User: The target is the HTH-type transcriptional activator HxlR from Paenibacillus: MDSTMASCGDNTALARSVLKILEGKWTFHVLAQLSKKQPLRFNELRRQLGNMNTKGLTDTLRHLEKNEIIDREVFPTVPVSVQYSLTPKGLEMLVVLAAMKQWGQKWLS

The starting antibody Fv, numbered sequentially along each chain, is: VH: QVQLVQSGAEVKKPGSSVKVSCKASGGSTNLLVISWVRQAPGQGLEWMGSINTIFDDINYAQKFQGRVTITADESTSTAYMELSSLRSEDTAVYYCARGLAHVLIHWGQGTLVTVSS VL: DIQMTQSPSSVSASVGDRVTITCRASQGVSNFLNWYQQKPGKAPKLLIYAVKTLQSGVPSRFSGSGSGTDFTLTISSLQPEDFATYYCQQHYSGVTFGQGTKVEIK

Modelled complex:
Amino acid sequence: MDSTMASCGDNTALARSVLKILEGKWTFHVLAQLSKKQPLRFNELRRQLGNMNTKGLTDTLRHLEKNEIIDREVFPTVPVSVQYSLTPKGLEMLVVLAAMKQWGQKWLS
Amino acid sequence: QVQLVQSGAEVKKPGSSVKVSCKASGGSTNLLVISWVRQAPGQGLEWMGSINTIFDDINYAQKFQGRVTITADESTSTAYMELSSLRSEDTAVYYCARGLAHVLIHWGQGTLVTVSS
Amino acid sequence: DIQMTQSPSSVSASVGDRVTITCRASQGVSNFLNWYQQKPGKAPKLLIYAVKTLQSGVPSRFSGSGSGTDFTLTISSLQPEDFATYYCQQHYSGVTFGQGTKVEIK
């Protein structure tokens, strides 16, 4: 924060940043699969998500990795294996998702 | 400070079923992920399965597949575990635990189930 | 299933002693390794998660270390309240616990 003066437009900045982490057509689906089983390889994730397009999944994984929600880990197998899992930060995001589900159950069903 | 309160001790005959309840109260009552872990007398901890209430996903340990059923009622903040076809070796204390995935943070007090003829 | 083997099975120690408990996984479990303490007649209590992160309220005399398949729980100066059974637990693939290590008074 570069100012102590309350910027009326920025009192929501942290909440908006959280929403940006969760944005994307497939973000919730990837988080769901990793909470069910981890680690998962790229093609395992793609199959579990109904063989979604490769670019969409790549962009989603990059977004989540950039925000430190998932880890990407390389294993020295033949061929080389790349796997994805939830970080501690990503695990704690599940509390946020639980609250969203509870709200939706009350108001949207 | 969430508390998990389990149903009371039960004495069962071989071949019957038992259903143990686990209610969250006191703090955030979201169930999150509820795991069921049992401990036979003088023995270690054994995971039976879990329910992820965020995504409605249920996982059972292979040893208990077909005999255990785990459910949750989010409207009452209560999870249930039912174990069927009971045998004497199923005599144990049954715990529920709430956590993030399988980091088991909050534990119920345990429910003793005794199976004897 | 990933098997978790703890050693020793039991240890006799005095107040003030340094106690070390090891846990070996049958395959790599990344950082999905937790430690629990259990006193007789009580539910387990989470001590450490993600190998080395202390749960809130856990005294700093407890520490965790390790990687890959080999992990260690250390109590730097044993206190009377630390006489208990300790379990490691992996959640990399399914969930399995070690068989337990009983820490008892000498």

Advisor: Every structure and effect here is a computed prediction, with no lab measurement behind it.

User: Heavy L32 rests against target V95, and heavy I54 against target L94, L97 and A98. What does heavy L32R/I54L do?

Advisor: It is predicted to be strongly deleterious, so the starting design remains the incumbent. No reliable binding arrangement emerges. Arginine may suit this hydrophobic helical surface poorly, though the leucine's different branching could also matter.

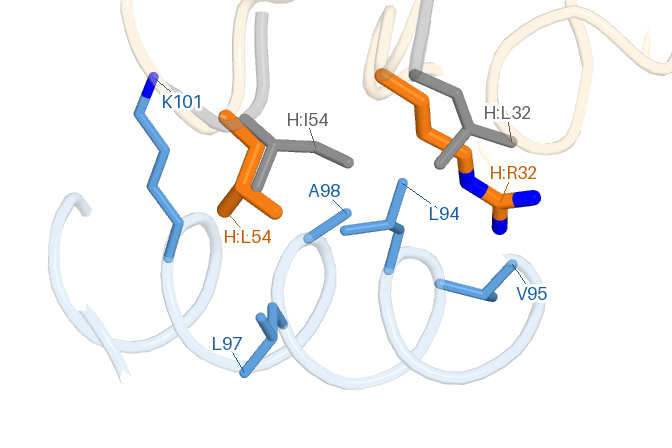
Heavy L32R/I54L near target L94, V95, L97 and A98, with old side chains gray, new ones orange and target residues blue. In every panel, a dashed line is a polar contact in that particular model; some don't hold up in repeat predictions, and the text doesn't count them.

User: What about heavy H102K with light F32I? The histidine has no stable contact, while the phenylalanine lies against target Q38 and S85.

Advisor: This is predicted to be beneficial and becomes the incumbent. Heavy K102 grazes target K36, and light I32 keeps Q38. Light Y49 and A50 gain target P88, although heavy F55 loses L94 and L97. Removing the ring may let the light chain settle closer.

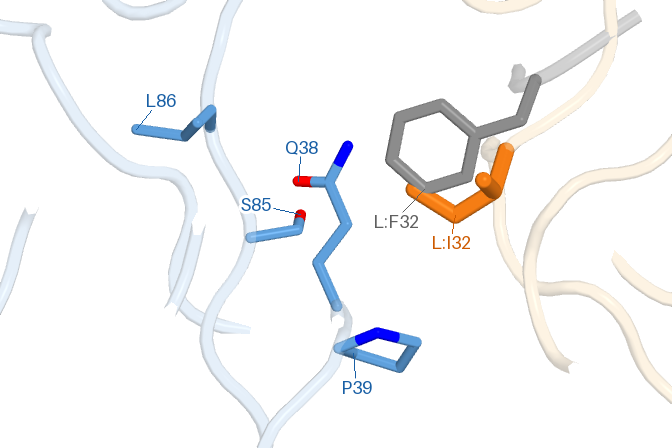
Light F32I beside target Q38, P39, S85 and L86.

User: Heavy D57 contacts target K36, and light framework residue Y49 covers target P88 and L91. How does heavy D57E with light Y49K fare?

Advisor: The pair is predicted to be deleterious and is dropped. Heavy E57 still meets K36, but light K49 has no lasting contact, and hydrogen bonds to target Q102, S35 and E73 disappear. Lysine probably cannot replace a ring over that nonpolar patch.

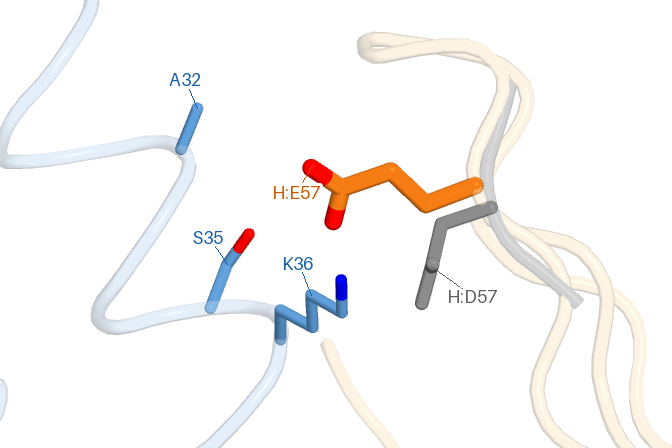
Heavy D57E near target A32, S35 and K36.

User: And heavy D57E with light Y92D? That CDR-L3 tyrosine sits on target P39 and hydrogen-bonds to Q83.

Advisor: The predicted effect is deleterious, so the incumbent stays. Heavy E57 keeps target K36 and light D92 keeps P39, but the Q83 bond goes, plausibly because aspartate is too short. Heavy D57E may share the blame.

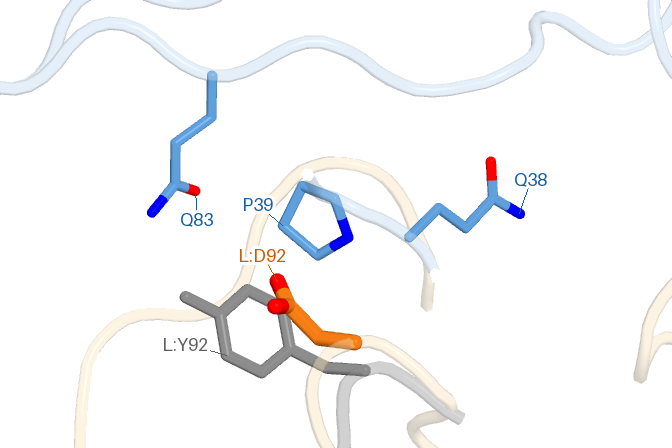
Light Y92D beside target Q38, P39 and Q83.

User: With heavy D57 on target K36 and light I32 on target Q38, what follows from heavy D57G plus light I32L?

Advisor: It is predicted to be beneficial, and both mutations carry forward. Light L32 reaches target P39 as well as Q38. Heavy G57 only brushes target K36, but heavy F55 now leans on it, and heavy N52 and I54 gain hydrogen bonds to target S35 and K101. Glycine may help CDR-H2 reseat, though neither mutation is isolated.

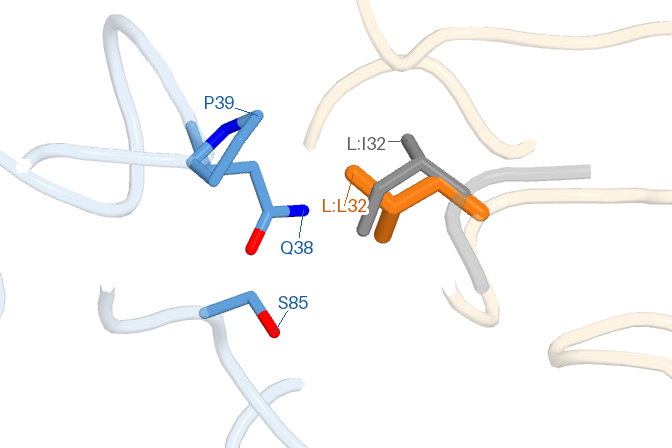
Light I32L near target Q38, P39 and S85.

User: Consider heavy L32F/A101T with light Y92W. Heavy L32 now just skims target A98, heavy A101 skims S35, Q38 and L91, and light Y92 holds P39 and Q83.

Advisor: This design is predicted to be strongly deleterious and is discarded. Heavy F32 meets target A98, heavy T101 grazes L91, and light W92 keeps P39 without the Q83 bond. Light Y49 and A50 leave target P88, suggesting that the added bulk displaces the light chain.

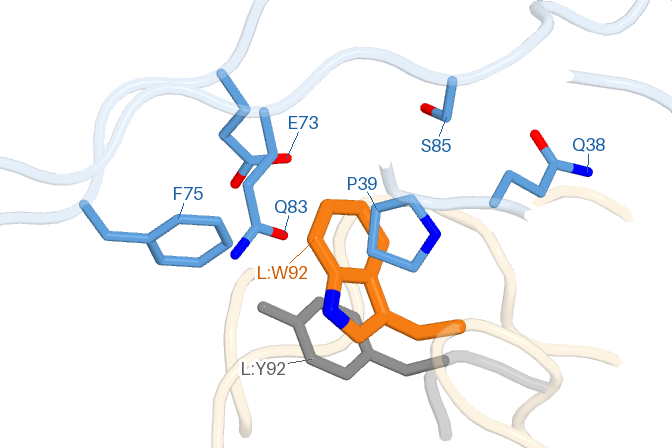
Light Y92W among target P39, F75, Q83 and S85.

User: What of light L32I/Y49K? The leucine touches target Q38 and P39, the tyrosine P88 and L91.

Advisor: It is predicted to be deleterious, leaving the incumbent in place. Light K49 forms a salt bridge with target E92, while light I32 merely skims Q38 and L86. The charge pair apparently does not repay the lost packing.

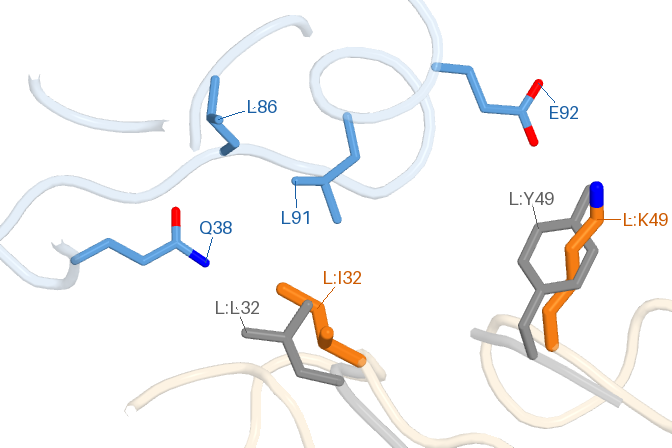
Light L32I/Y49K near target Q38, L86, L91 and E92, with the old binder overlaid on the new pose.

User: Light S30 hydrogen-bonds to target E73, light L32 meets Q38 and P39, and light A50 sits on P88. How about light S30N/L32V/A50W?

Advisor: The prediction is strongly deleterious, so none is kept. Light N30 bonds to target E73 and S85, and light W50 spreads over L86, T87, P88 and L91. However, light V32 hardly reaches Q38, and light Y49 and T53 lose P88. Tryptophan may crowd out its neighbors.

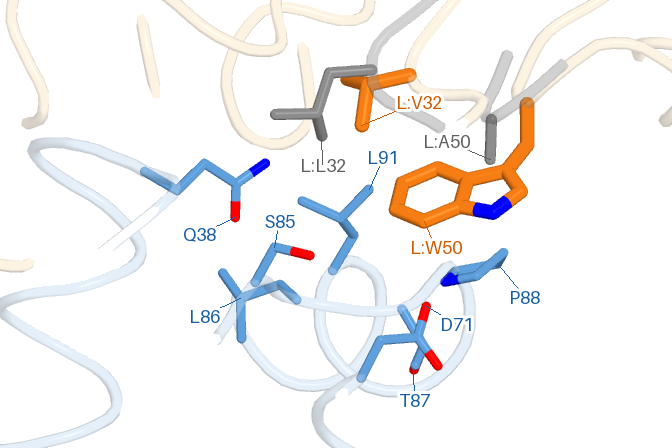
Light L32V/A50W near target Q38, L86, T87, P88 and L91.

User: What happens with heavy F55L/A101I plus light Y49I? Heavy F55 nestles among target F28, A32, S35, K36 and L97, heavy A101 grazes S35, Q38 and L91, and light Y49 covers P88 and L91.

Advisor: It is predicted to be strongly deleterious and is set aside. The complex is too uncertain to assign contacts. Removing aromatic rings from both chains may leave too little to anchor it.

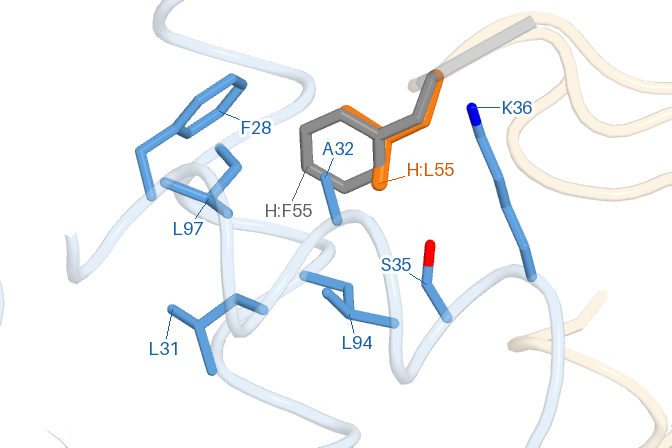
Heavy F55L among target F28, A32, S35, K36 and L97.

User: And light L32F/T53A, where the leucine contacts target Q38 and P39 and the threonine contacts P88?

Advisor: This is predicted to be strongly deleterious, so the incumbent holds. Light F32 returns to target Q38 and S85, light A53 makes no stable contact, and light Y49 loses P88 and L91. Either the restored ring or the shortened side chain could loosen that patch.

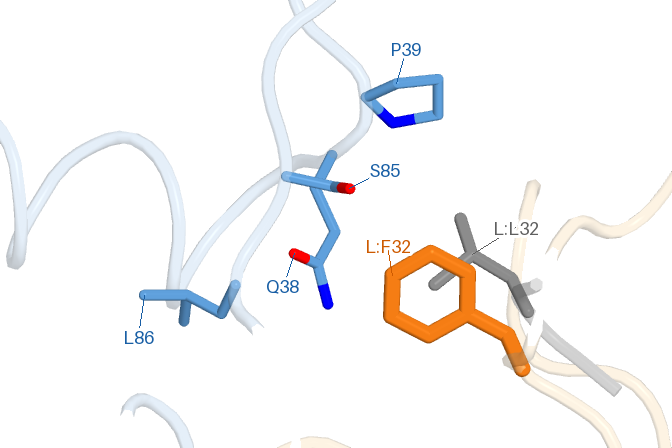
Light L32F beside target Q38, P39, S85 and L86.

User: Heavy D56 forms a salt bridge with target K101, while heavy G57 and K102 brush target K36. What does heavy D56Q/G57L/K102T give?

Advisor: A design predicted to be strongly deleterious, which is not retained. Heavy Q56 loses the salt bridge and heavy T102 has no firm contact. Heavy L57 takes target K36 as heavy F55 leaves it, and backbone hydrogen bonds involving target S35 and K101 vanish. Lost charge and lost loop flexibility are both plausible causes.

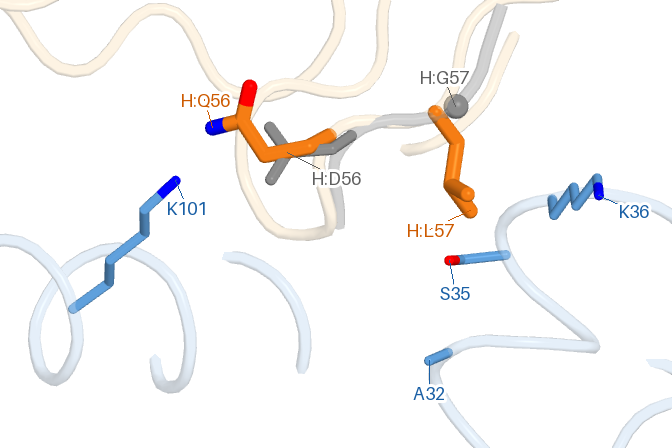
Heavy D56Q/G57L near target A32, S35, K36 and K101.

User: How does heavy N52S/F55L/N59Y do? The asparagine at 52 bonds to target S35, including its backbone, the phenylalanine spans target F28, A32, S35, K36 and L97, and heavy N59 skims K36.

Advisor: It is predicted to be strongly deleterious and is dropped. Heavy S52 loses target S35, heavy L55 touches only A32, Q33 and K36, and heavy Y59 leans on K36. Serine and leucine probably lack the necessary reach.

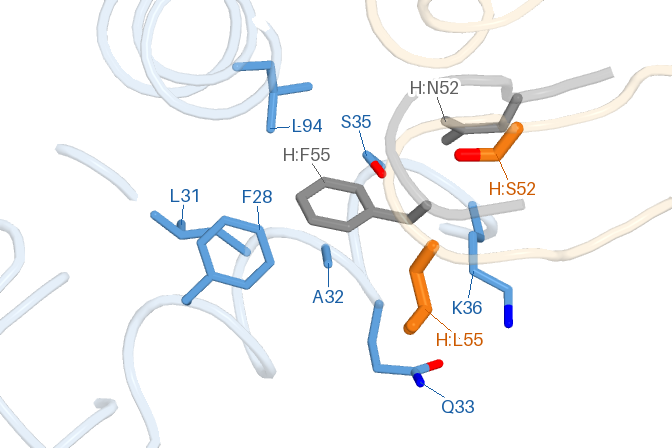
Heavy N52S/F55L near target A32, Q33, S35 and K36.

User: From those same contacts, what about heavy N52Q/F55L?

Advisor: Again the predicted effect is strongly deleterious, and the incumbent stays. Heavy Q52 bonds to target S35 and the A32 backbone, yet heavy L55 meets only A32 and Q33. Every design containing heavy F55L fares badly, which suggests the ring matters, although it never changes alone.

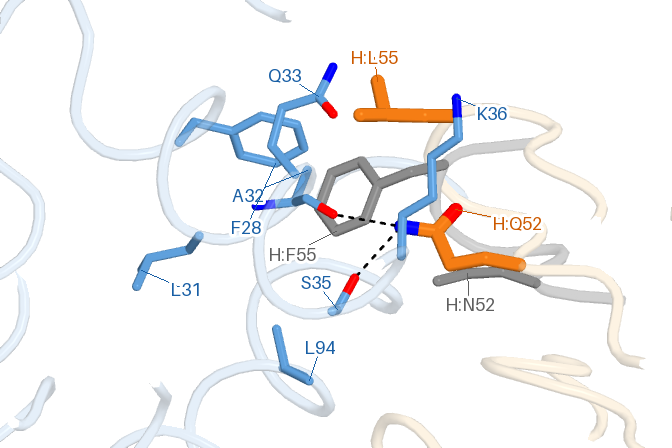
Heavy N52Q/F55L near target A32, Q33, S35 and K36.

User: Heavy L32 grazes target A98, heavy L104 has no stable contact, and light N31 grazes target D71. What about heavy L32Y/L104M with light N31K?

Advisor: This is predicted to be beneficial and becomes the incumbent. Heavy Y32 lies across target V95 and A98, and light K31 forms a salt bridge with D71. Fuller packing and complementary charge could both help. Heavy M104 still lacks a stable contact, so its role is unclear.

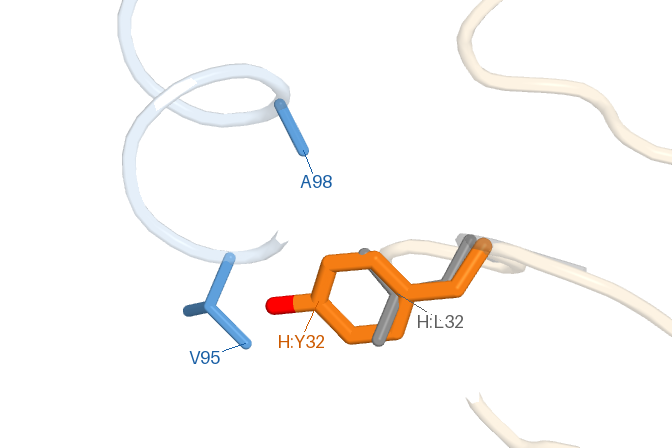
Heavy L32Y beside target V95 and A98.

User: And heavy L100Y/K102R with light Y92W? Heavy L100 rests on target L91 and V95, heavy K102 brushes K36, and light Y92 holds P39 and Q83.

Advisor: It is predicted to be strongly deleterious and is not kept. Heavy Y100 adds target E92, heavy R102 still brushes K36, and light W92 trades Q83 for F75 and S85. Heavy Y32 loses target V95, and light K31 its salt bridge. The larger side chains may shift the interface.

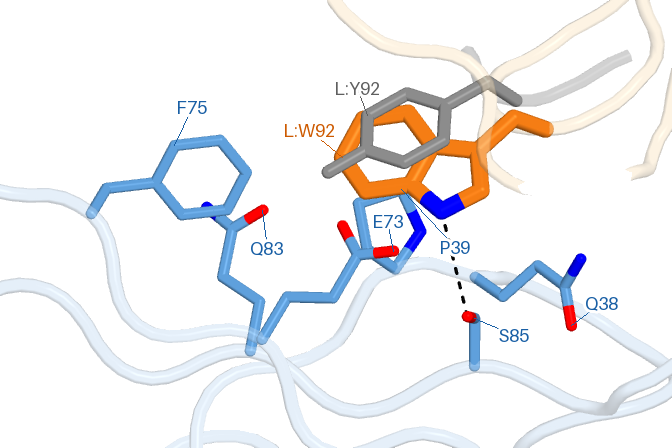
Light Y92W near target P39, F75, Q83 and S85, with the old binder overlaid on the new pose.

User: Which design is best overall?

Advisor: The incumbent, with heavy L32Y/D57G/H102K/L104M and light N31K/F32L, is predicted to be far better than the start: VH: QVQLVQSGAEVKKPGSSVKVSCKASGGSTNLYVISWVRQAPGQGLEWMGSINTIFDGINYAQKFQGRVTITADESTSTAYMELSSLRSEDTAVYYCARGLAKVMIHWGQGTLVTVSS VL: DIQMTQSPSSVSASVGDRVTITCRASQGVSKLLNWYQQKPGKAPKLLIYAVKTLQSGVPSRFSGSGSGTDFTLTISSLQPEDFATYYCQQHYSGVTFGQGTKVEIK

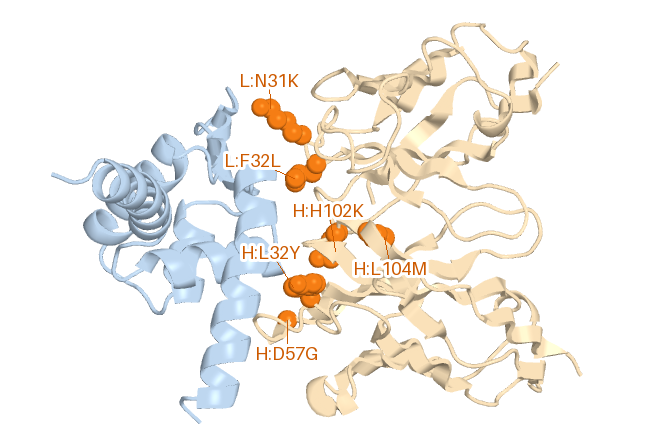
The whole final complex, with the target pale blue, the binder pale orange and side chains differing from the start as orange spheres.

User: What does this target want from a binder?

Advisor: Since mutations come in groups, individual preferences are inferences. On the target's helices, the predictions favor an aromatic heavy F55 against A32, S35, K36 and L97, with heavy Y32, I54 and L100 covering L91, V95 and A98. Polar support comes from heavy N52 at target S35, heavy N30 at Q102, and heavy E74 and the CDR-H2 backbone at K101, with glycine favored at heavy 57.

On the light chain, they favor Y49, a small A50 and T53 around target P88. They also favor light L32 against target Q38, a positive light K31 opposite D71, light S30 bonding to E73, and light Y92 covering P39 while bonding to Q83.

They disfavor designs that remove the rings at heavy 55 or light 49, put arginine at heavy 32, replace light Y92 with aspartate or tryptophan, or gain contacts through bulk at the expense of the packing on target P88.